# Minibinder against a glycoside hydrolase family 104 protein: mutation notes

## The starting design and how it sits

The target is a glycoside hydrolase family 104 protein from Synechococcaceae; the sequence used may be only one domain of it. Glycoside hydrolases are enzymes that act on the bonds between sugars. The binder is a 74-residue minibinder. Every structure and every outcome on this page was computed by a structure prediction model, and none has been tested at the bench.

Target sequence: MSSAAANSTATYAITPQRRALLNTIRYAEGTWKQGPAGYRTLYGGGRFESLERHPEIVVVKRYTSAAAGAYQFLPTTWSEAASKLQLASFDPDNQDQAALYLVDRRGMLEHIDDQGLTREAMAVLAREWASFPTLAGRSAYGQPVKQADELQRFYSSNLKALADQA

Starting design: MDEESLLRLRRNYLEAVRRAKREARAAGGPDAEEKRFRADNAVGAILDFVRKQFGDRPELREPAERALEEVARQ

The predicted pose of the binder on its target:
């Protein structure tokens, strides 16, 4: 049924903890300040227009990548999440679900629900998002990272603001 | 990912590095050397993608490797 297909994309509840996590991933990946436009951001900072599907636009800078969207999904990573969650488009709600799927497949979703964005969680998630620090404080893939304490302060401040609005 | 999607990605990567090489050849002034460096690095990145995604499929891998060798000489 058409209405059931539209709702099947909501596998994960968006709690304040998970919204703060998502916002922190966007902050780390450089898509937070753009607000809603961050969902239309290419690797390298450019824009794409359609949310019908992952744009699959390859950008050559110092690195070469086809990452796109608020969570900078590679096409192959997006394809897996969309298949598992039955996501029909690249719209913002589906991007949020896919990001939570990637956290969940790394075994950190319940951990973060219970304990927040710990240094250990960031180190595990560094395999999904290169902008997160490892336990040594460096990038897992040789790309720029933000400091762990900066990300934890952002997470905590964001979570407090979201909880106060609830 | 299905094979058709991987072949589309391969095509998109090859087109991107060809464009980067054209821009590097056309560039003058202070940007030219940086653009050549980026284009050369892009060849390596795409070779890694091709080997990762098409490893034991030489009928899919080898045409891309040959195209990358040609691009690398530009």
């Amino acid at each position: 049924m058409s209405s059931a297909a539209a709702n099947s994309t909501a596998t994960y509840a968006i709690t304040p903890q998970r919204r703060a996590l998502l916002n922190t991933i966007r902050y780390a990946e450089g898509t937070w300040k753009q607000g809603p436009a961050g969902y239309r951001t290419l690797y390298g900072g450019g824009r794409f227009e359609s949310l019908e599907r992952h744009p699959e636009i390859v950008v050559v800078k110092r690195y070469t990548s086809a990452a796109a969207g608020a969570y900078q999904f590679l096409p192959t990573t997006w394809s897996e999440a969309a298949s598992k969650l039955q996501l029909a488009s690249f719209d913002p709600d589906n991007q949020d679900q896919a990001a939570l799927y990637l956290v969940d497949r790394r075994g950190m979703l319940e951990h973060i629900d219970d304990q927040g964005l710990t240094r250990e969680a960031m180190a595990v998630l560094a395999r999904e998002w290169a902008s997160f620090p490892t336990l040594a404080g460096r990038s897992a893939y040789g790309q720029p990272v933000k400091q762990a304490d900066e990300l934890q302060r952002f997470y905590s401040s964001n979570l407090k603001a979201l909880a106060d609005q609830a | 990912m299905d094979e058709e999607s991987l072949l589309r990605l391969r095509r998109n990567y090859l087109e991107a590095v060809r464009r980067a090489k054209r821009e590097a050849r056309a560039a003058g002034g202070p940007d030219a050397e940086e653009k050549r460096f980026r284009a050369d690095n892009a060849v390596g990145a795409i070779l890694d993608f091709v080997r990762k995604q098409f490893g034991d499929r030489p009928e899919l891998r080898e045409p891309a490797e040959r195209a990358l060798e040609e691009v690398a000489r530009q």

The starting design lay across a loop of the target running from P55 to A66 and a neighboring helix that carries P75, T76 and S79. Two binder helices did most of the work.

Helix 1 ran along the first part of the loop. R8 formed a salt bridge with the target's E56, and N12 hydrogen-bonded to the backbone of the same residue. L9 packed against E56 and P75, Y13 against V58 and T64, A16 against V58, and A20 against V60. Just before this helix, M1 rested on P75, T76 and S79.

Helix 2 covered the later part of the loop. F37 packed on R62, A42 sat against V60 and T64, and R38 lay along K61, a residue of the same charge. The site therefore mixes one acidic residue, two basic ones and several small or greasy surfaces.

## R8Q/A16S

This mutant changed two residues of helix 1. R8 held the salt bridge with the target's E56, while A16 packed on V58.

The pair was predicted to be badly damaging, and the starting design remained the best design so far. Q8 made no lasting contact with the target, whereas S16 still packed on V58. M1 also lost its contact with T76, and L9 its contact with E56. Glutamine is uncharged and cannot replace arginine's salt bridge, which may explain part of the loss, but the two mutations were not separated.

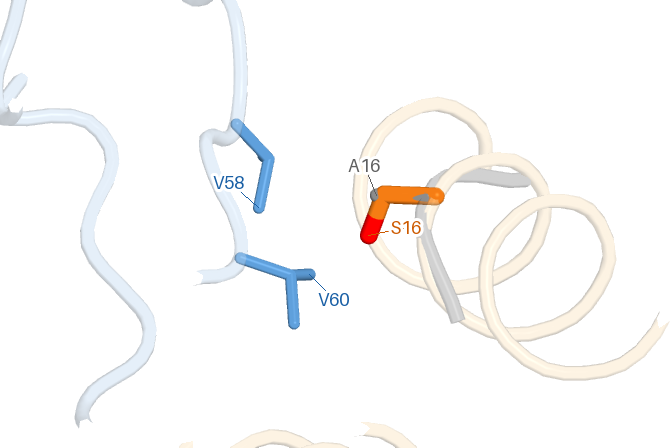
Close-up of A16S, with the old side chain in gray, the new one in orange and the target's V58 and V60 in blue. Here and below, any dashes link polar atoms that lie close in one sampled model; the text follows the consensus of the predictions, so the two can differ.

## N12W

N12, in the middle of helix 1, used its side chain to hydrogen-bond to the backbone of the target's E56. The mutation put a large aromatic side chain in its place.

A large predicted loss followed, and the starting design was kept. The model did not settle on a reliable placement for this mutant, so no new contacts can be read from it. Tryptophan is much bulkier than asparagine and probably did not fit in the same space.

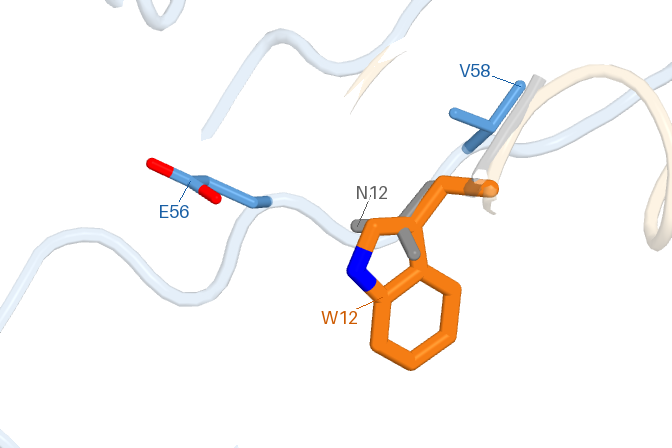
Close-up of N12W, laid onto the earlier design's pose, near the target's E56 and V58.

## A42K

A42 is a small residue on helix 2 that packed against the target's V60 and T64. Lysine brought a long, positively charged side chain to that spot.

Predicted affinity fell sharply, so the starting design still stood. Again the mutant had no dependable bound arrangement to examine. A likely reason is that a long charged chain suits neither the limited space nor the nonpolar surface of V60.

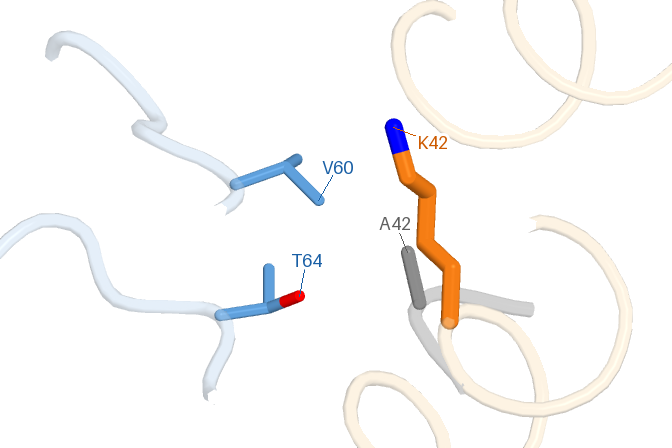
Close-up of A42K beside the target's V60 and T64.

## M1I

M1 sits in the loop ahead of helix 1 and packed on P75, T76 and S79 of the target's helix. Isoleucine is also nonpolar, but shorter and branched.

The mutation was predicted to be damaging, though less so than the ones before it, and it was not carried forward. I1 kept its contacts with T76 and S79 but lost P75. Methionine's longer, more flexible chain may simply cover this patch better.

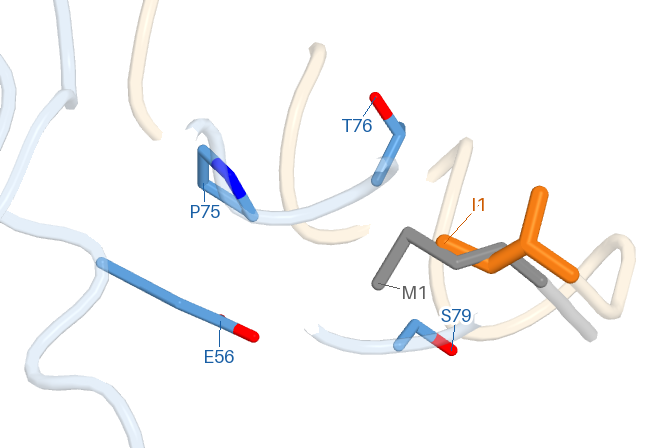
Close-up of M1I near the target's E56, P75, T76 and S79.

## L9Y

L9, on helix 1, packed against the target's E56 and P75, bridging the loop and the helix. Tyrosine is larger, aromatic and carries a hydroxyl group.

The result was a severe predicted loss, and the starting design remained in place. The model gave no trustworthy pose for the mutant. The extra size of tyrosine is the plainest suspect, since leucine already filled a position between two parts of the target.

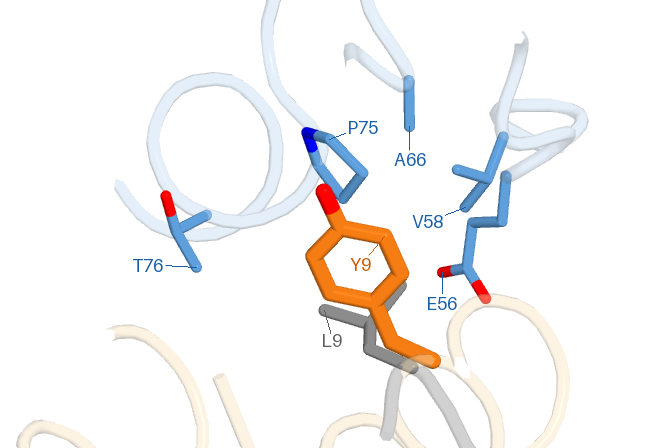
Close-up of L9Y with the target's E56, V58, A66, P75 and T76.

## R38Q

R38, on helix 2, packed along the target's K61 although both residues are positively charged. Glutamine is polar, but neutral.

Predicted affinity rose, and R38Q became the best design so far. Q38 still packed on K61, so the contact survived while the like charge disappeared. Relief from that repulsion is a reasonable explanation for the gain.

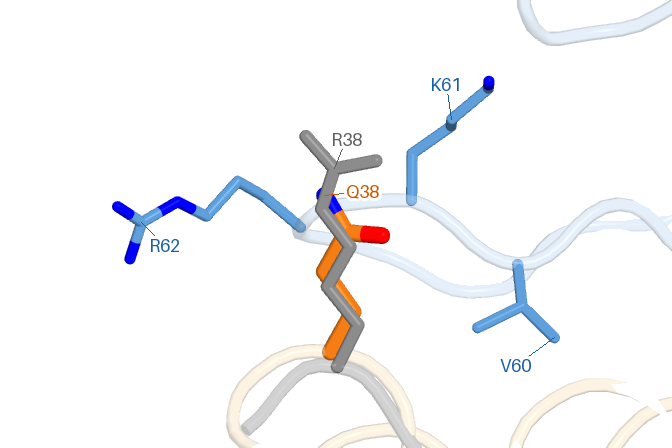
Close-up of R38Q beside the target's V60, K61 and R62.

## Q53Y

Q53 lies further along helix 2 and had no steady contact with the target. This mutation tried a large aromatic residue at the edge of the interface.

It was predicted to be advantageous, and the best design so far now carried R38Q/Q53Y. Y53 packed on the target's T76, adding a contact where there had been none. Tyrosine's greater size probably let it reach that residue.

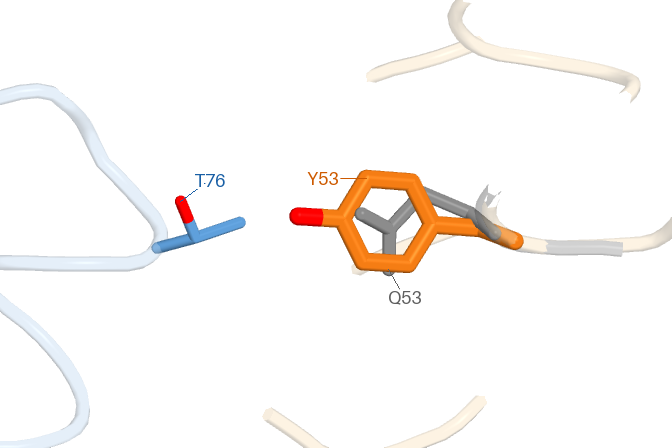
Close-up of Q53Y reaching the target's T76.

## A16W

A16, on helix 1, packed closely on the target's V58. Here the small alanine was exchanged for tryptophan, the largest of the standard side chains.

The model predicted a heavy loss, leaving R38Q/Q53Y as the design to beat. No bound pose came out with confidence. The simplest inference is a clash of size: a helix that lies close to V58 through an alanine has little room for a tryptophan.

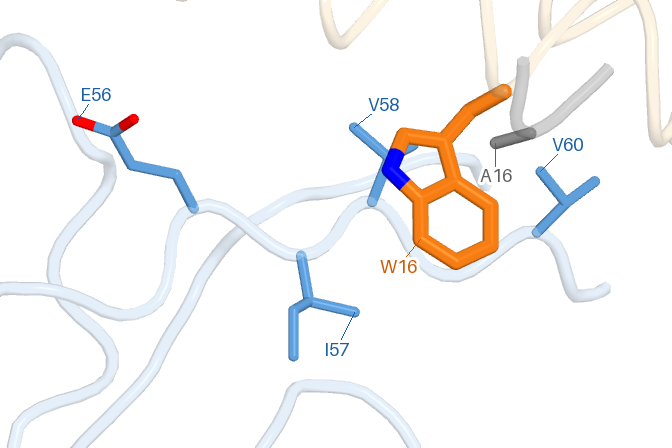
Close-up of A16W with the target's E56, I57, V58 and V60.

## N12K/I46G

N12 still hydrogen-bonded to the backbone of the target's E56. The second residue, I46 on helix 2, had no steady contact with the target. The mutant joined a change at the interface to one away from it.

The combination brought a predicted gain and was carried forward, so the best design so far became N12K/R38Q/I46G/Q53Y. K12 kept the hydrogen bond to the backbone of E56, packed on that residue and added a salt bridge with it. G46 touched nothing on the target, while its neighbor A45 now packed on T64. Lysine's positive charge suits the acidic E56, but the share owed to I46G is unknown because the two were never tested apart.

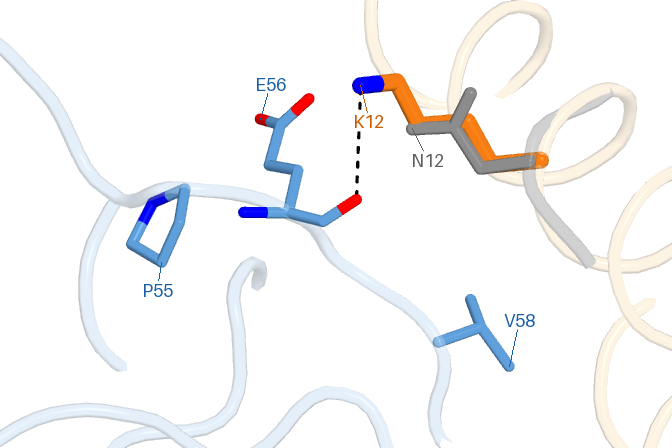
Close-up of N12K with the target's P55, E56 and V58.

## Q38D

Q38, the neutral residue brought in earlier on helix 2, packed on the target's K61. Aspartate is shorter and negatively charged, facing a basic part of the target.

The mutation was predicted to be tolerated, with no real change either way, and Q38 was kept. D38 still packed on K61 and formed a salt bridge with R62, but N41 lost its hydrogen bond to the backbone of R62. The new contact and the lost one may have roughly cancelled out.

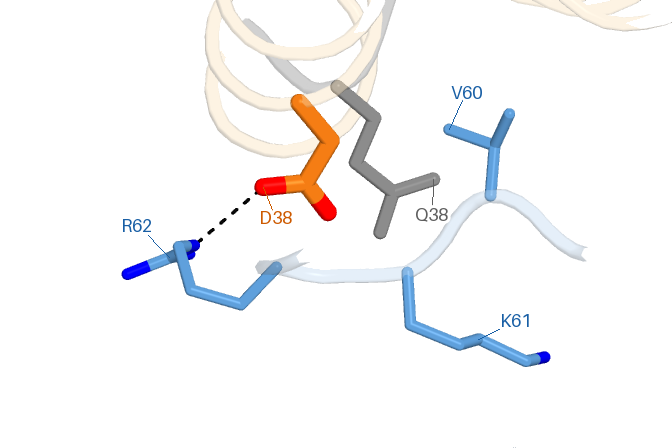
Close-up of Q38D among the target's V60, K61 and R62.

## Y13M

Y13, on helix 1, packed on the target's V58 in the best design so far. Methionine is nonpolar and flexible, but has no aromatic ring.

Predicted affinity dropped steeply, and Y13 stayed. Yet M13 packed on both V58 and T64, so a simple list of contacts does not explain the damage. Something specific to tyrosine, its flat ring or its hydroxyl group, may matter here.

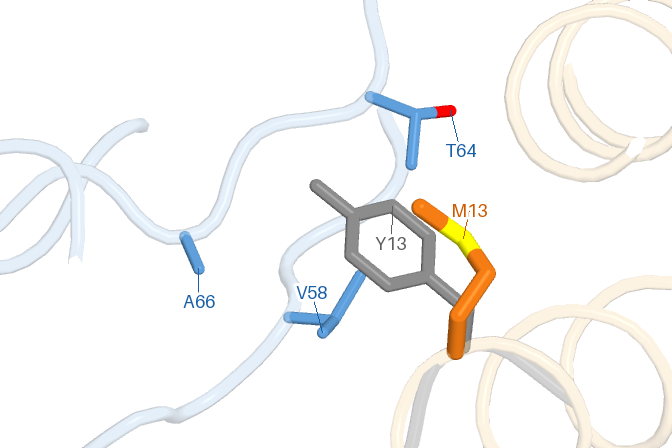
Close-up of Y13M near the target's V58, T64 and A66.

## L6I/F37L

L6, on helix 1, made only marginal contact with the target's T76. F37, on helix 2, packed on R62. Both were replaced by other aliphatic residues.

The mutant showed a clear predicted loss and was set aside. I6 was as marginal as L6 had been, and L37 no longer held R62. The salt bridge between E34 and R62 also disappeared, as did K12's hydrogen bond and salt bridge with E56. The fading of charged contacts on both helices fits a weaker interface, but the blame cannot be assigned to either mutation.

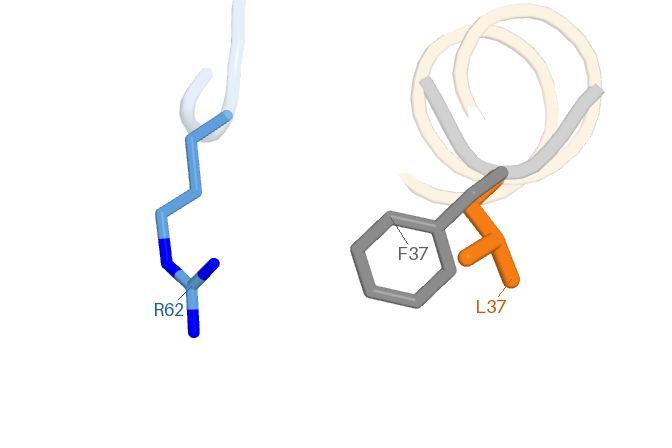
Close-up of F37L beside the target's R62.

## F37R

F37 was then changed alone. Its aromatic ring packed on the target's R62, and arginine would place a positive charge near another one.

There was essentially no predicted change, and F37 was retained. R37 made no steady contact with the target, and E34 again lost its salt bridge with R62. The contacts do not show what made up for these losses, but they suggest that the grip on R62 counts for little by itself.

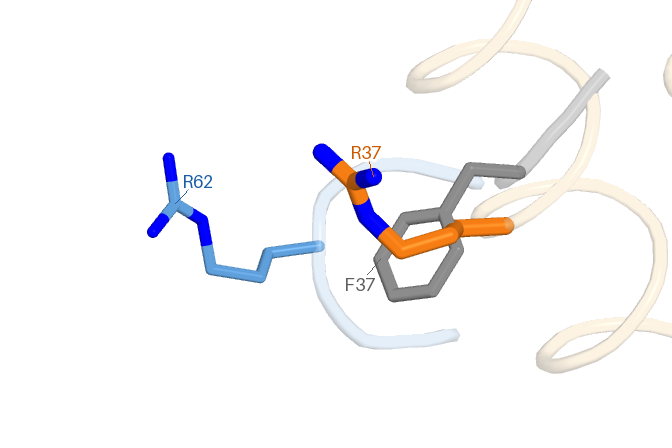
Close-up of F37R beside the target's R62.

## N41V/A45Y

These two residues lie one helical turn apart on helix 2. N41 hydrogen-bonded to the backbone of the target's R62, and A45 packed on T64.

Together the mutations were predicted to be very damaging, so neither was adopted. V41 only grazed R62, since valine cannot make a side-chain hydrogen bond. Y45 packed on Y63 and T64, and A42 regained contact with T64, but F37 and E34 both lost R62. The lost hydrogen bond and the bulk of tyrosine are both plausible causes, and this mutant cannot tell them apart.

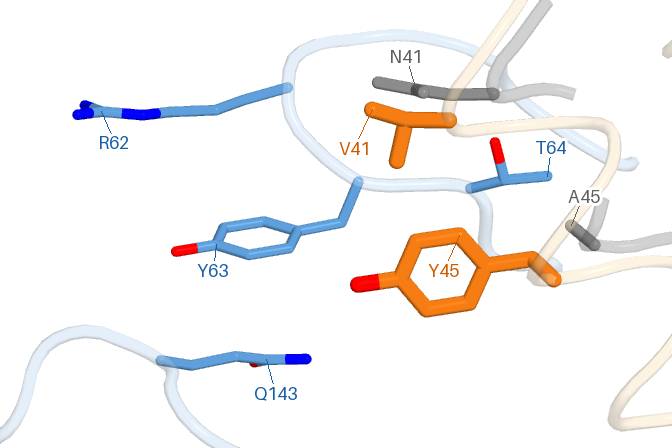
Close-up of N41V/A45Y with the target's R62, Y63, T64 and Q143.

## Y53E

Y53 both packed on the target's T76 and hydrogen-bonded to it. Glutamate is smaller, has no ring and carries a negative charge.

The outcome was neutral: predicted affinity neither rose nor fell appreciably, and Y53 remained. E53 kept only a slight touch on T76. Tyrosine's contacts there therefore seem to contribute modestly, and the earlier gain from Q53Y may not rest on them alone.

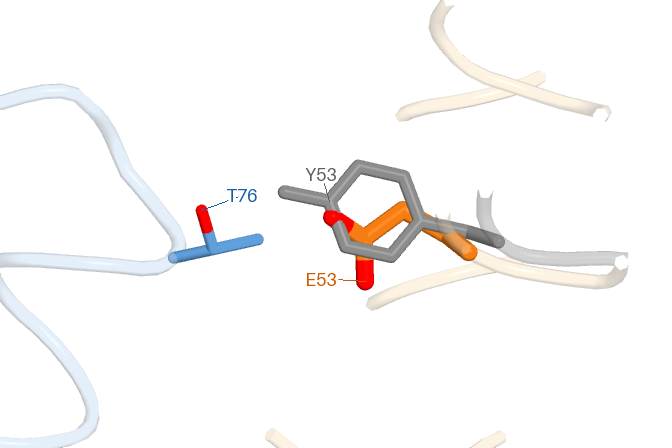
Close-up of Y53E near the target's T76.

## F37H/Y53F

This mutant revisited two positions on helix 2. F37 packed on the target's R62, and Y53 packed on and hydrogen-bonded to T76.

The model scarcely distinguished it from the best design so far, which was left unchanged. H37 had no steady contact, and E34's salt bridge with R62 was lost. F53 still packed on T76, though without a hydroxyl group it could not keep the hydrogen bond. As a pair the changes were tolerated, which agrees with the neutral results of F37R and Y53E.

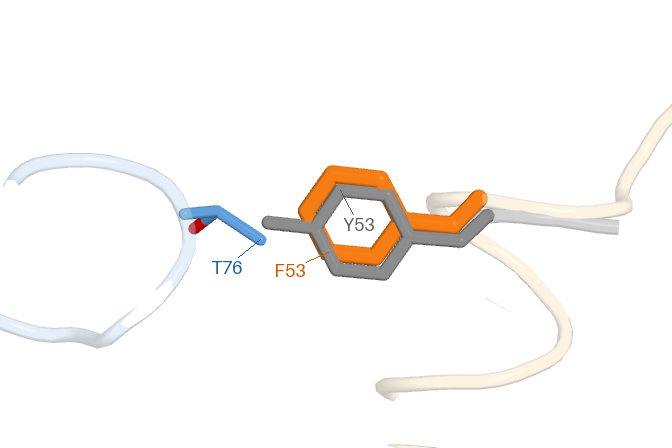
Close-up of Y53F packing near the target's T76.

## Y13L

Y13, packed on the target's V58, was tested again, this time with leucine, a compact nonpolar residue.

A predicted loss resulted, plain but smaller than with methionine, and Y13 was kept. L13 only brushed V58 and T64, and K12 lost its hydrogen bond to the backbone of E56. Neither leucine nor methionine has an aromatic ring or a hydroxyl group, so the lack of one or both remains a possible common cause.

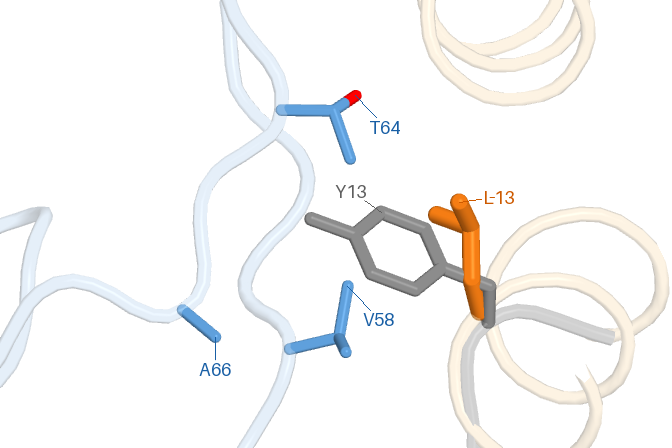
Close-up of Y13L near the target's V58, T64 and A66.

## R8Y/Q38V

R8 formed the salt bridge with the target's E56 from helix 1, while Q38 packed on K61 from helix 2. Both polar side chains were replaced, one by an aromatic residue and one by a small nonpolar residue.

The pair caused a large predicted loss and was rejected. Y8 packed on E56 but could not form a salt bridge, and K12 lost all its contacts with E56. V38 still packed on K61. The weakened hold on E56 is a likely contributor, although the effect of Q38V was not isolated.

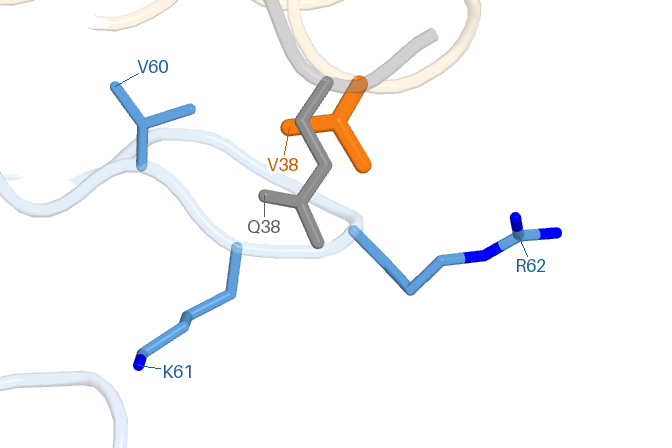
Close-up of Q38V beside the target's V60, K61 and R62.

## The overall best design

The best design overall was N12K/R38Q/I46G/Q53Y, with a large predicted gain over the starting design and a confidently predicted interface.

Final design: MDEESLLRLRRKYLEAVRRAKREARAAGGPDAEEKRFQADNAVGAGLDFVRKYFGDRPELREPAERALEEVARQ

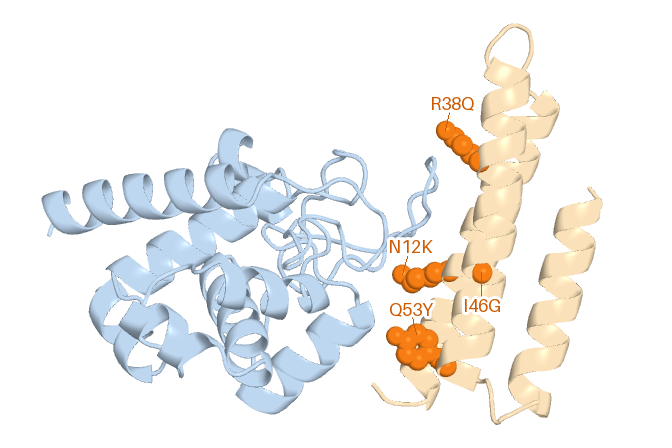
The whole final complex, with the target in pale blue, the binder in pale orange and the side chains that differ from the start shown as orange spheres.

## What this target wants from a binder

The predictions favor positive charge facing the target's E56. R8 and K12 both form salt bridges with it in the final design, and both mutants that removed R8 fared much worse, though each carried a second mutation. K12 came with I46G, so its own benefit is likely but unproven. Tryptophan at position 12 is best avoided.

Along V58, V60 and T64, the predictions favor a close fit. A16 and A42 should stay small: tryptophan at 16 and lysine at 42 were both very damaging. A45 probably belongs with them, although A45Y was tested only alongside N41V. Y13 should stay tyrosine, since methionine and leucine both lost ground. On the P75 side, L9 and M1 suit medium-sized, nonpolar contacts; tyrosine at 9 was costly, and isoleucine at 1 less so.

Near K61 and R62, the binder should avoid adding positive charge at position 38. Neutral glutamine was predicted to be better than arginine, and aspartate did about as well as glutamine. Valine there remains in doubt, because it was tested only with R8Y. N41's hydrogen bond to the backbone of R62 looks worth keeping, with the same caution about a paired test.

Positions 37 and 53 are more forgiving. Arginine at 37 and glutamate at 53 were each tolerated, as was the F37H/Y53F pair. Tyrosine at 53 was still predicted to improve on the original glutamine, so it is a sensible choice, but not one on which the interface appears to depend.